Designing an antibody against a Methylococcaceae carboxypeptidase regulatory-like domain

A glutamine on a strand of the target offered hydrogen bonds to the backbone of the antibody's heavy-chain CDR3 loop. The site also held a glutamate, small hydrophobic side chains and several lysines. The target was a carboxypeptidase regulatory-like domain-containing protein from Methylococcaceae, and the binder was an antibody Fv.

Target sequence: MKTQFQIILLIVTFLSGNAAFAESTALQPQAQGDITFVSGGVGLDEVDAIHSLKPNYNLHLLFAISSGKYLSDIEVAIFDKKGNGYLQAVSLGPFMLVNLKPGSYYVKAQLDGKAIKKKVTVTGHKATSVSFIWPHE

Starting design: VH: QVQLVQSGAELKKPGSSVKVSCKASGYDFDQSFHNWVKQAPGQGLEWIGRIYARIELAHYNQDFKDKATLTVDKSTNTAYMELSSLRSEDTAVYYCARSILFTPSDWGQGTLVTVSS VL: DIQMTQSPSTLSASVGDRVTITCKASENIDDDLSWYQQKPGKAPKLLIYGADYLETGVPSRFSGSGSGTDFTLTISSLQPDDFATYYCGQQYGRVYTFGQGTKVEVK

Backbone model:
């Protein structure tokens, strides 16, 4: 009589392991060389995850149109004045968080081929926040 | 060292399709953009589109959106371009090229596709 | 689409000459311009990116300049290996486009 009750409980608990799948690749930190980054913010739970991750990154990028609509699938490149490349990726949501060595960089973001390029300065202490705002899609 | 090795020349009949491969080595394929470029005989260069391998996000020249389909196989580090409904004006050398800072930088050797009756 | 117009279409030159090729964009492309060299039966080779950055391994006799709409490739002293066709390309617009090419041939 004793062994039957424990087997039923274990089967139900094991099948509820969906938490690992909820932490999708879109919100996991990635690397290119020495550069770490993460992107996301599609939906409320991803926005919360992005906010919790912000302290680990010294460059915070936002992508939107002038109406305030947030954008995803933005092609991003980060390079310096000498043309050295540091990051080449696609942002999977309206937020991209990047960790760079302190210095001066260019960040180029493309919405469906339309580019905006901004010079940014990254410091060792305070995060730099930059918005990329297109007039329309 | 960066290498892009393309599949061999193809001789095709009008109305058929062809799939050109581009096998990459020496860089992070998943976090790279791959372009495809057409060069018709005696002509200049015409950009077809690009694909970002990690999420398979493709962008096309509007002139090719009904002609070309870009795909990848991440397990083999290979980019593909399929051309459908082939016509004589599709006769060209087709190049793959990976981007650095959005610039097509490292190029494959090219694949001649000949379409003739 | 952004149209790229190269001048001249063909250029005859001798070894040692200073060669200048121009490329004009139909609208502002900032500095999102590249220069390529192509020899018969070969893939294009990137020489210059971002209008004026020399690609690794490219001889220093090649240089690029310009921004906005007007761009120049210069070969300071032409060498035998430099007889080829040259293309400009832009990566600013939705559709990447190239100039029609400039053939540099033996005088």
């Amino acid at each position: 009589m004793k062994t039957q009750f424990q087997i039923i409980l274990l089967i139900v608990t094991f099948l509820s392991g969906n938490a690992a799948f909820a932490e999708s690749t879109a919100l996991q930190p990635q690397a290119q060389g020495d550069i770490t980054f993460v992107s996301g913010g599609v939906g409320l739970d991803e926005v919360d995850a992005i906010h919790s991750l912000k302290p680990n990154y010294n460059l915070h990028l936002l992508f939107a149109i002038s109406s305030g609509k947030y954008l995803s699938d933005i092609e991003v490149a980060i390079f310096d004045k000498k043309g050295n490349g540091y990051l080449q990726a696609v942002s999977l949501g309206p937020f991209m968080l990047v960790n760079l060595k302190p210095g001066s960089y260019y960040v180029k973001a493309q919405l469906d081929g339309k580019a905006i390029k901004k010079k940014v300065t990254v410091t060792g202490h305070k995060a730099t926040s930059v918005s990329f705002i297109w007039p329309h899609e | 060292q960066v290498q892009l090795v393309q599949s061999g020349a193809e001789l095709k009949k009008p109305g058929s399709s062809v799939k050109v491969s581009c096998k990459a080595s020496g860089y992070d394929f998943d976090q790279s953009f791959h372009n495809w470029v057409k060069q018709a005989p005696g002509q200049g260069l015409e950009w077809i589109g690009r694909i970002y391998a990690r999420i398979e996000l493709a962008h096309y020249n509007q002139d090719f959106k009904d002609k070309a389909t870009l795909t990848v196989d991440k397990s083999t580090n290979t980019a593909y371009m399929e051309l459908s409904s082939l016509r004589s004006e599709d006769t060209a050398v087709y190049y793959c090229a990976r981007s650095i800072l959005f610039t097509p930088s490292d190029w494959g050797q090219g694949t001649l596709v000949t379409v003739s009756s | 689409d952004i149209q790229m117009t190269q001048s001249p279409s063909t250029l005859s030159a001798s070894v040692g000459d200073r060669v200048t090729i121009t490329c004009k964009a139909s609208e502002n492309i900032d500095d999102d311009l590249s220069w390529y060299q192509q020899k018969p039966g070969k893939a294009p080779k990137l020489l210059i990116y971002g209008a004026d950055y020399l690609e690794t391994g490219v001889p220093s006799r090649f240089s690029g300049s310009g921004s906005g709409t007007d761009f120049t490739l210069t070969i300071s002293s032409l060498q035998p290996d430099d007889f080829a066709t040259y293309y400009c390309g832009q990566q600013y617009g939705r559709v990447y486009t190239f100039g029609q090419g400039t053939k540099v041939e033996v005088k």

All structures and outcomes here were computed, not measured. Numbering runs sequentially along each chain rather than following an antibody scheme, and that target glutamine is Gln88. Each round began from the parent, the best design so far.

1. Heavy-chain Gln31Ile was paired with light-chain Arg94Leu. The glutamine had hydrogen-bonded to target Gln32 and the Ala31 backbone, while the arginine had a salt bridge to target Asp112. The variant's predicted affinity decreased. Ile31 and Leu94 still rested against target Gln32 and Asp112, respectively, but the polar bonds were gone. A new hydrogen bond from heavy-chain Arg54 to target Gln30 apparently did not compensate.

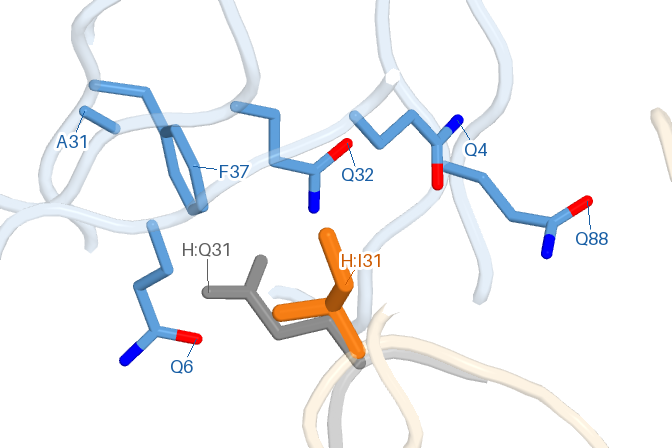
Heavy-chain Gln31Ile near target Ala31, Gln32 and Phe37, with the old side chain gray, the new one orange and target residues blue. Only one of the repeated predictions is pictured each time, with dashes for its possible hydrogen bonds; the text counts only contacts that most of the models share.

2. Heavy-chain Leu101Met and Phe102Asp changed two residues whose backbones bonded to target Gln88. The leucine had lain against target Phe79 and Gly85, the phenylalanine against Glu75, Val76, Ala77, Lys108 and Gln110. The short version: likely much worse binding. No reliable pose emerged. Putting a carboxylate in place of a ring beside target Glu75 was plausibly costly, though neither substitution was tested alone.

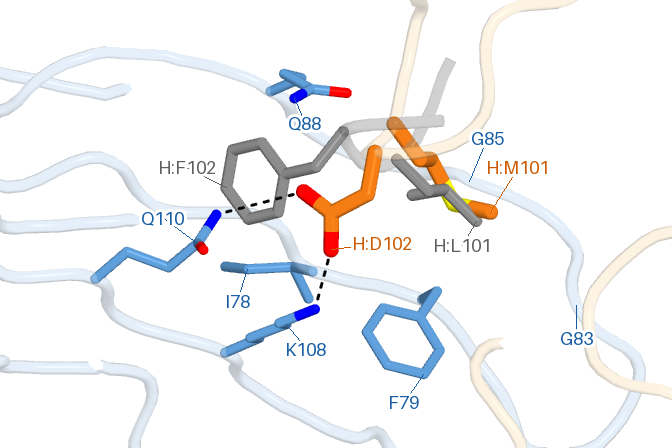
Heavy-chain Leu101Met and Phe102Asp with target Phe79, Gln88, Lys108 and Gln110.

3. Heavy-chain Phe33Arg replaced a ring that contacted target Glu75, Gln88 and Val90. This substitution greatly weakened modelled binding, and the antibody could not be placed with confidence. Despite the nearby glutamate, the spot probably suited a flat hydrophobic group, especially as heavy-chain Arg50 already paired with that charge.

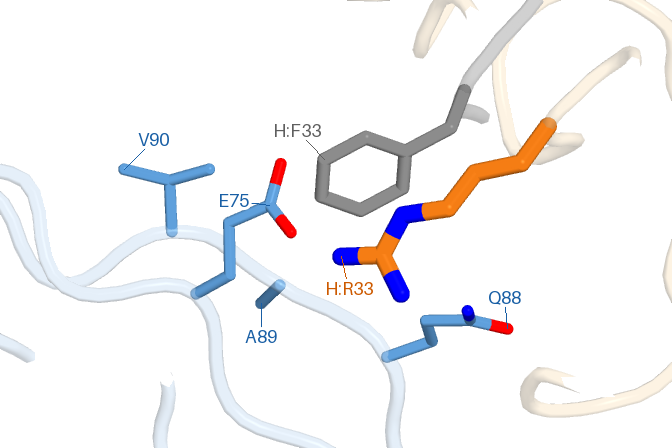
Heavy-chain Phe33Arg with target Glu75, Gln88 and Val90.

4. Light-chain Tyr92Lys changed a residue that grazed target Gly113, Lys114 and Ala115. In the prediction, the antibody became neither more nor less sticky. The lysine only brushed target Gly113, suggesting a peripheral position, and was not kept.

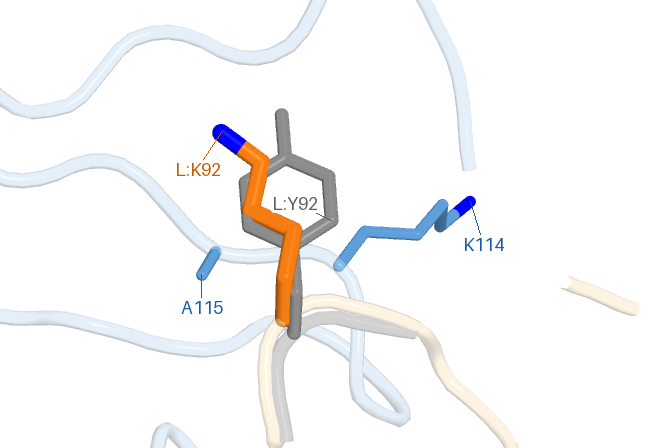
Light-chain Tyr92Lys near target Lys114 and Ala115.

5. Heavy-chain Gln31Asn shortened the side chain that bonded to target Ala31 and Gln32. Introduced into the parent, it produced no net change in computed binding. Asparagine touched target Gln32 but made neither hydrogen bond. Those bonds thus seemed dispensable, pointing to light-chain Arg94 as the likelier loss in round 1.

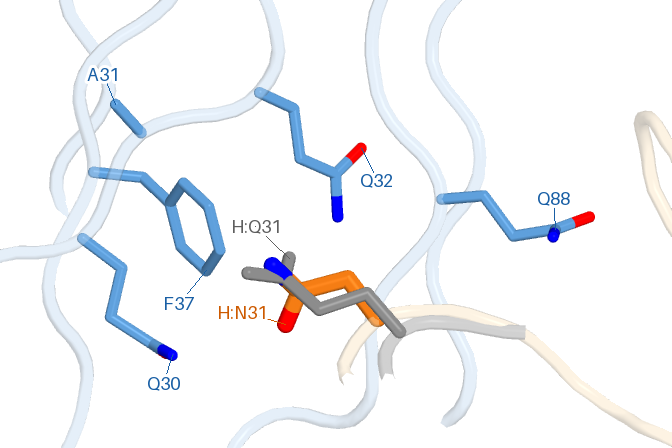
Heavy-chain Gln31Asn near target Ala31 and Gln32.

6. Heavy-chain Phe102Tyr added a hydroxyl to the ring seated among target Glu75, Val76, Ala77, Lys108 and Gln110. It was expected to weaken binding severely. There was no dependable pose to inspect, but the niche may have lacked room or a partner for a buried polar group.

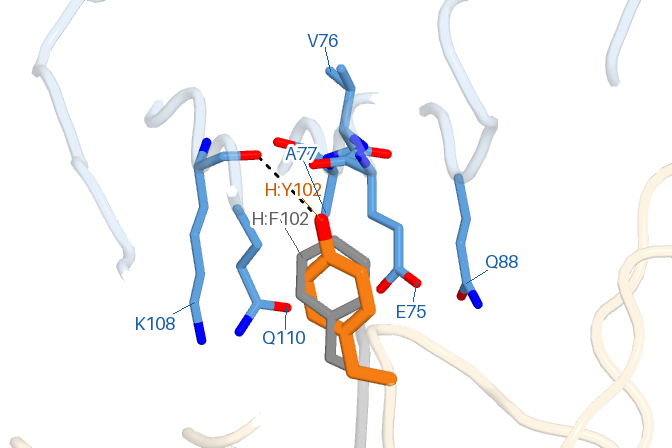
Heavy-chain Phe102Tyr among target Glu75, Ala77, Lys108 and Gln110.

7. Heavy-chain Ile100Trp enlarged a residue that scarcely reached target Gln88. Predicted affinity increased, and this variant replaced the starting design as parent. Tryptophan spread over target Gly85, Leu87 and Gln88, probably covering surface that isoleucine had left open. Meanwhile, heavy-chain Gln31 shifted its packing from target Gln32 to Phe37, and heavy-chain Ile55 lost contact with target Val90.

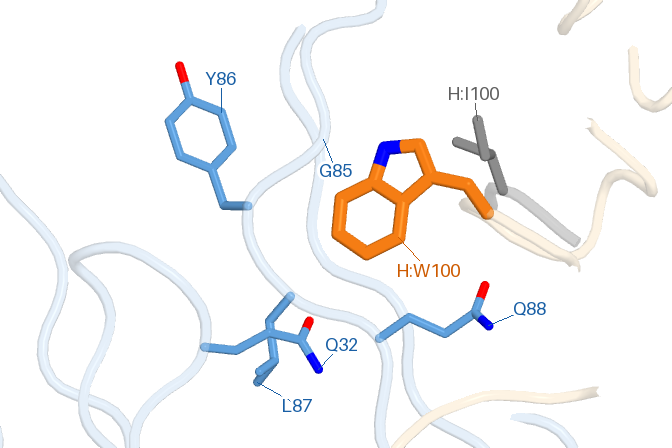
Heavy-chain Ile100Trp beside target Gly85, Tyr86, Leu87 and Gln88.

8. Heavy-chain Ser99Lys came with light-chain Tyr53Arg. The serine had skimmed target Gln88, while the tyrosine had lain along target Lys81, Lys82 and Gly83, bonding to the Lys81 backbone. In brief: likely worse binding. Lys99 gained a salt bridge to target Glu75, but Arg53 retained only target Gly83, against which light-chain Tyr49 stopped packing. Poorer contact with this lysine-bearing loop may have outweighed the new bridge.

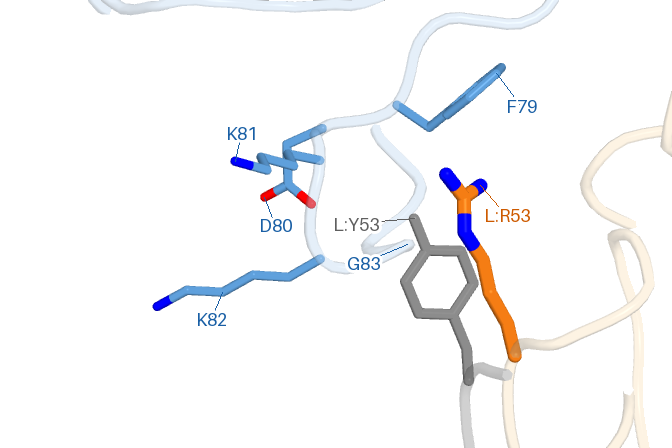
Light-chain Tyr53Arg beside target Lys81, Lys82 and Gly83.

9. Light-chain Tyr92Lys was tried on the tryptophan-bearing parent, where the tyrosine made glancing contact with target Gly113. The substitution left modelled binding about as it was. Lysine made the same faint contact, apparently adding nothing, and the parent stood.

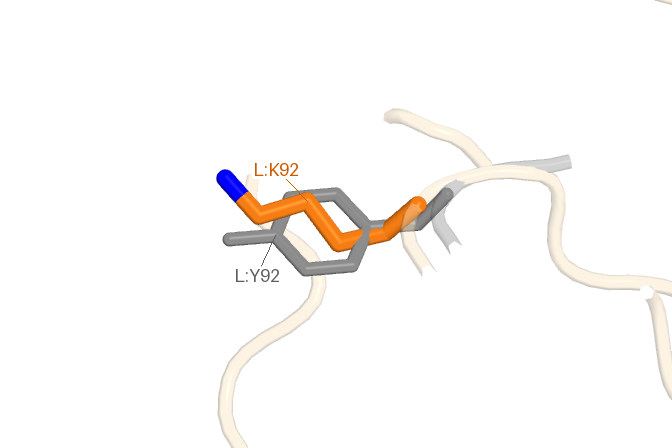
Light-chain Tyr92Lys, with no target residue close enough to draw.

10. Light-chain Asp32Ser removed a carboxylate that formed a salt bridge with target Lys108. It rendered the antibody stickier in the prediction and was carried forward. Serine hydrogen-bonded to the same lysine. A neutral partner may have been cheaper to strip of water, or eased charge crowding beside light-chain Asp31.

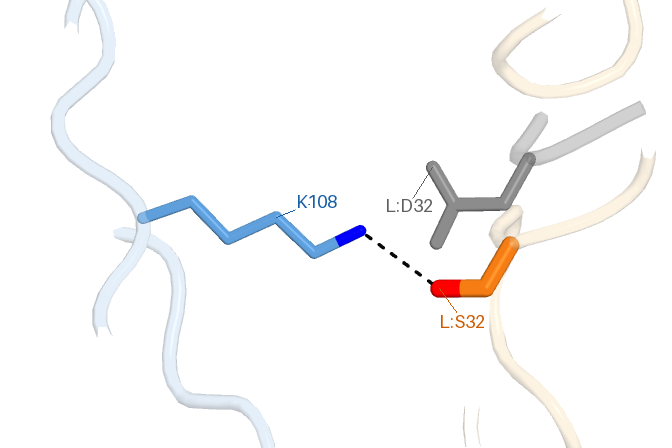
Light-chain Asp32Ser with target Lys108.

11. Heavy-chain Ser99Asn altered a residue whose backbone, in this parent, bonded to target Gln88. It produced no net change in computed binding and was dropped. Asparagine lost that bond and only brushed target Glu75, so the bond probably contributed little.

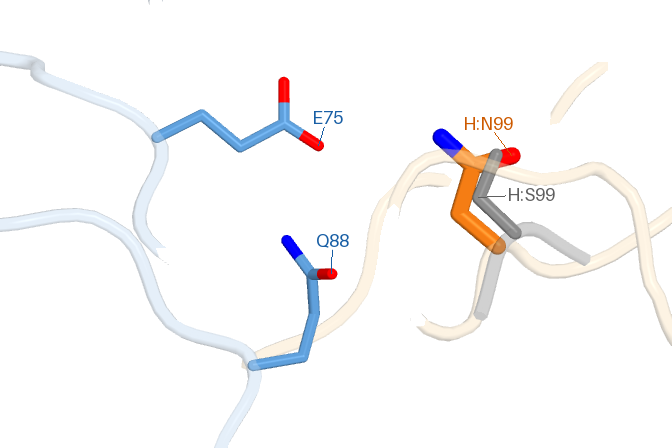
Heavy-chain Ser99Asn near target Glu75 and Gln88.

12. Heavy-chain Asp28Val was combined with light-chain Tyr92Lys. The aspartate had lightly touched target Ala31 and Gln32, and the tyrosine target Gly113 and Lys114. The pair was expected to improve binding, and both entered the parent. Val28 grazed target Ala31, and Lys92 target Gln110 and Gly113, contacts too faint to explain the gain. The earlier neutral results for Tyr92Lys hinted at Asp28Val, but it was never tested alone.

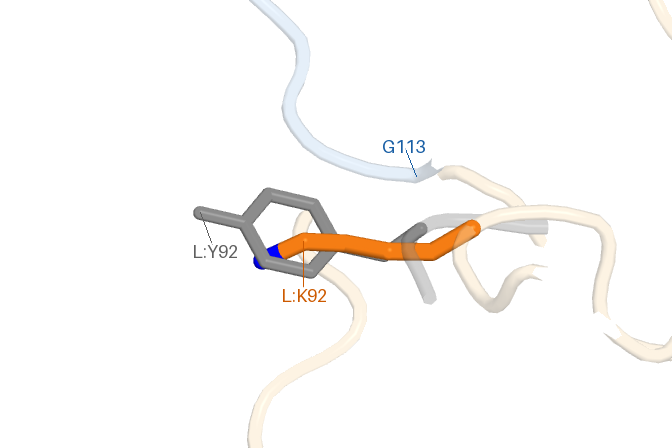
Light-chain Tyr92Lys near target Gly113.

13. Light-chain Tyr53Lys replaced the ring lying along target Lys81, Lys82 and Gly83. Predicted affinity fell sharply. The new lysine lost target Lys81, and light-chain Arg94 stopped packing against target Asp112, although the heavy chain gained contacts with target Glu75, Val76 and Gln88. As with arginine in round 8, trading a ring for a positive charge beside two lysines was the likely problem.

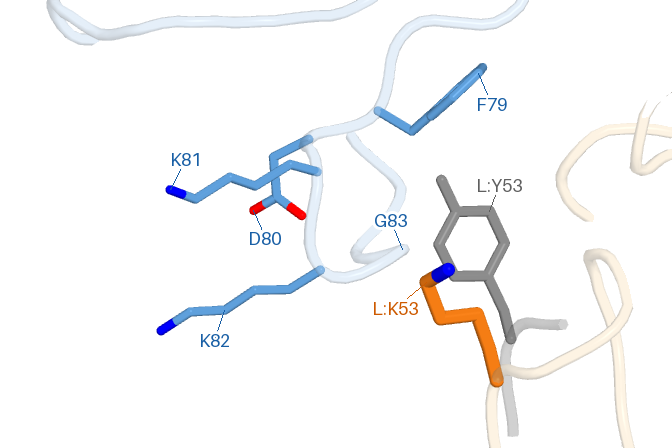
Light-chain Tyr53Lys beside target Lys81, Lys82 and Gly83.

14. Heavy-chain Pro104Leu changed a residue with no persistent target contact. The short version: likely no change in binding. Leucine also stayed clear of the target, which probably explained the tolerance, though heavy-chain Arg54 lost its contact with target Gln30. The parent kept proline.

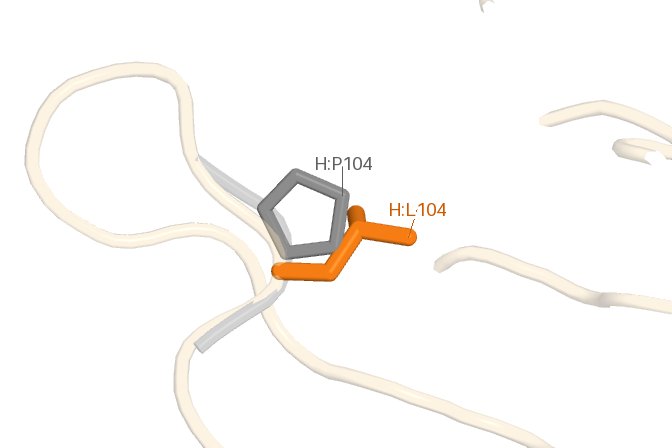
Heavy-chain Pro104Leu, with no target residue near enough to show.

15. Light-chain Ser32Gly and Tyr49Ser trimmed two side chains. The serine had bonded to target Lys108, and the framework tyrosine had covered target Gly83 and bonded to its backbone. Together they weakened modelled binding and were not kept. Neither replacement held a lasting contact with the target, so either loss could have mattered.

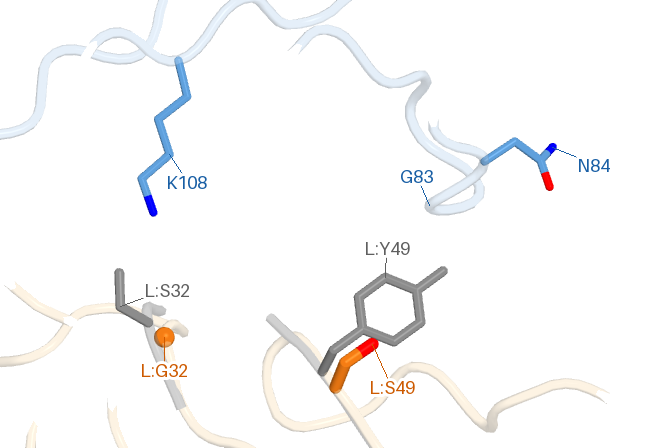
Light-chain Ser32Gly and Tyr49Ser with target Gly83, Asn84 and Lys108.

The best design was the one from round 12, carrying heavy-chain Asp28Val and Ile100Trp with light-chain Asp32Ser and Tyr92Lys. It was predicted to bind far better than the start, through a confidently modelled interface.

Final design: VH: QVQLVQSGAELKKPGSSVKVSCKASGYVFDQSFHNWVKQAPGQGLEWIGRIYARIELAHYNQDFKDKATLTVDKSTNTAYMELSSLRSEDTAVYYCARSWLFTPSDWGQGTLVTVSS VL: DIQMTQSPSTLSASVGDRVTITCKASENIDDSLSWYQQKPGKAPKLLIYGADYLETGVPSRFSGSGSGTDFTLTISSLQPDDFATYYCGQQKGRVYTFGQGTKVEVK

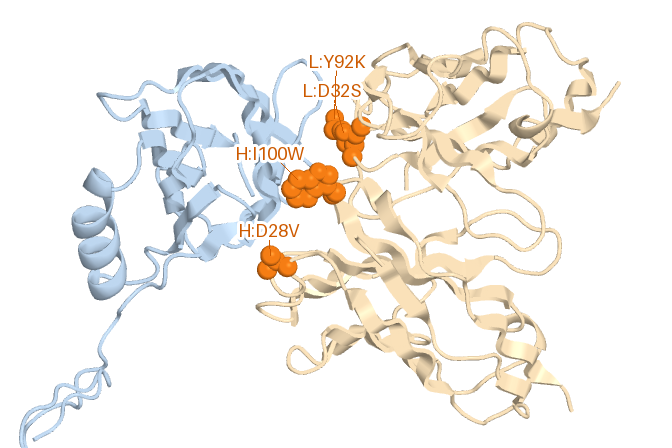
The final complex, with the target pale blue, the binder pale orange and side chains that differ from the start as orange spheres.

Overall, the predictions favored a hydrophobic heavy-chain CDR3 around target Gln88: a broad Trp100, followed by Leu101 and Phe102 with their backbone hydrogen bonds. They strongly preferred phenylalanine to tyrosine at heavy-chain 102, and to arginine at heavy-chain 33, beside target Glu75 and Val90. Heavy-chain Arg50 supplied a salt bridge to that glutamate but was never varied.

On the light chain, they favored Tyr49 and Tyr53 against the target's Lys81 to Gly83 loop, a small neutral hydrogen-bonding residue at 32, and probably Arg94 opposite target Asp112. Light-chain Asp31 ended up bridging target Lys108 and Lys117. Heavy-chain 31, 99 and 104 and light-chain 92 each tolerated a substitution. The changes the predictions most clearly discouraged were added polarity at heavy-chain 102 and a positive charge in place of the ring at heavy-chain 33 or light-chain 53.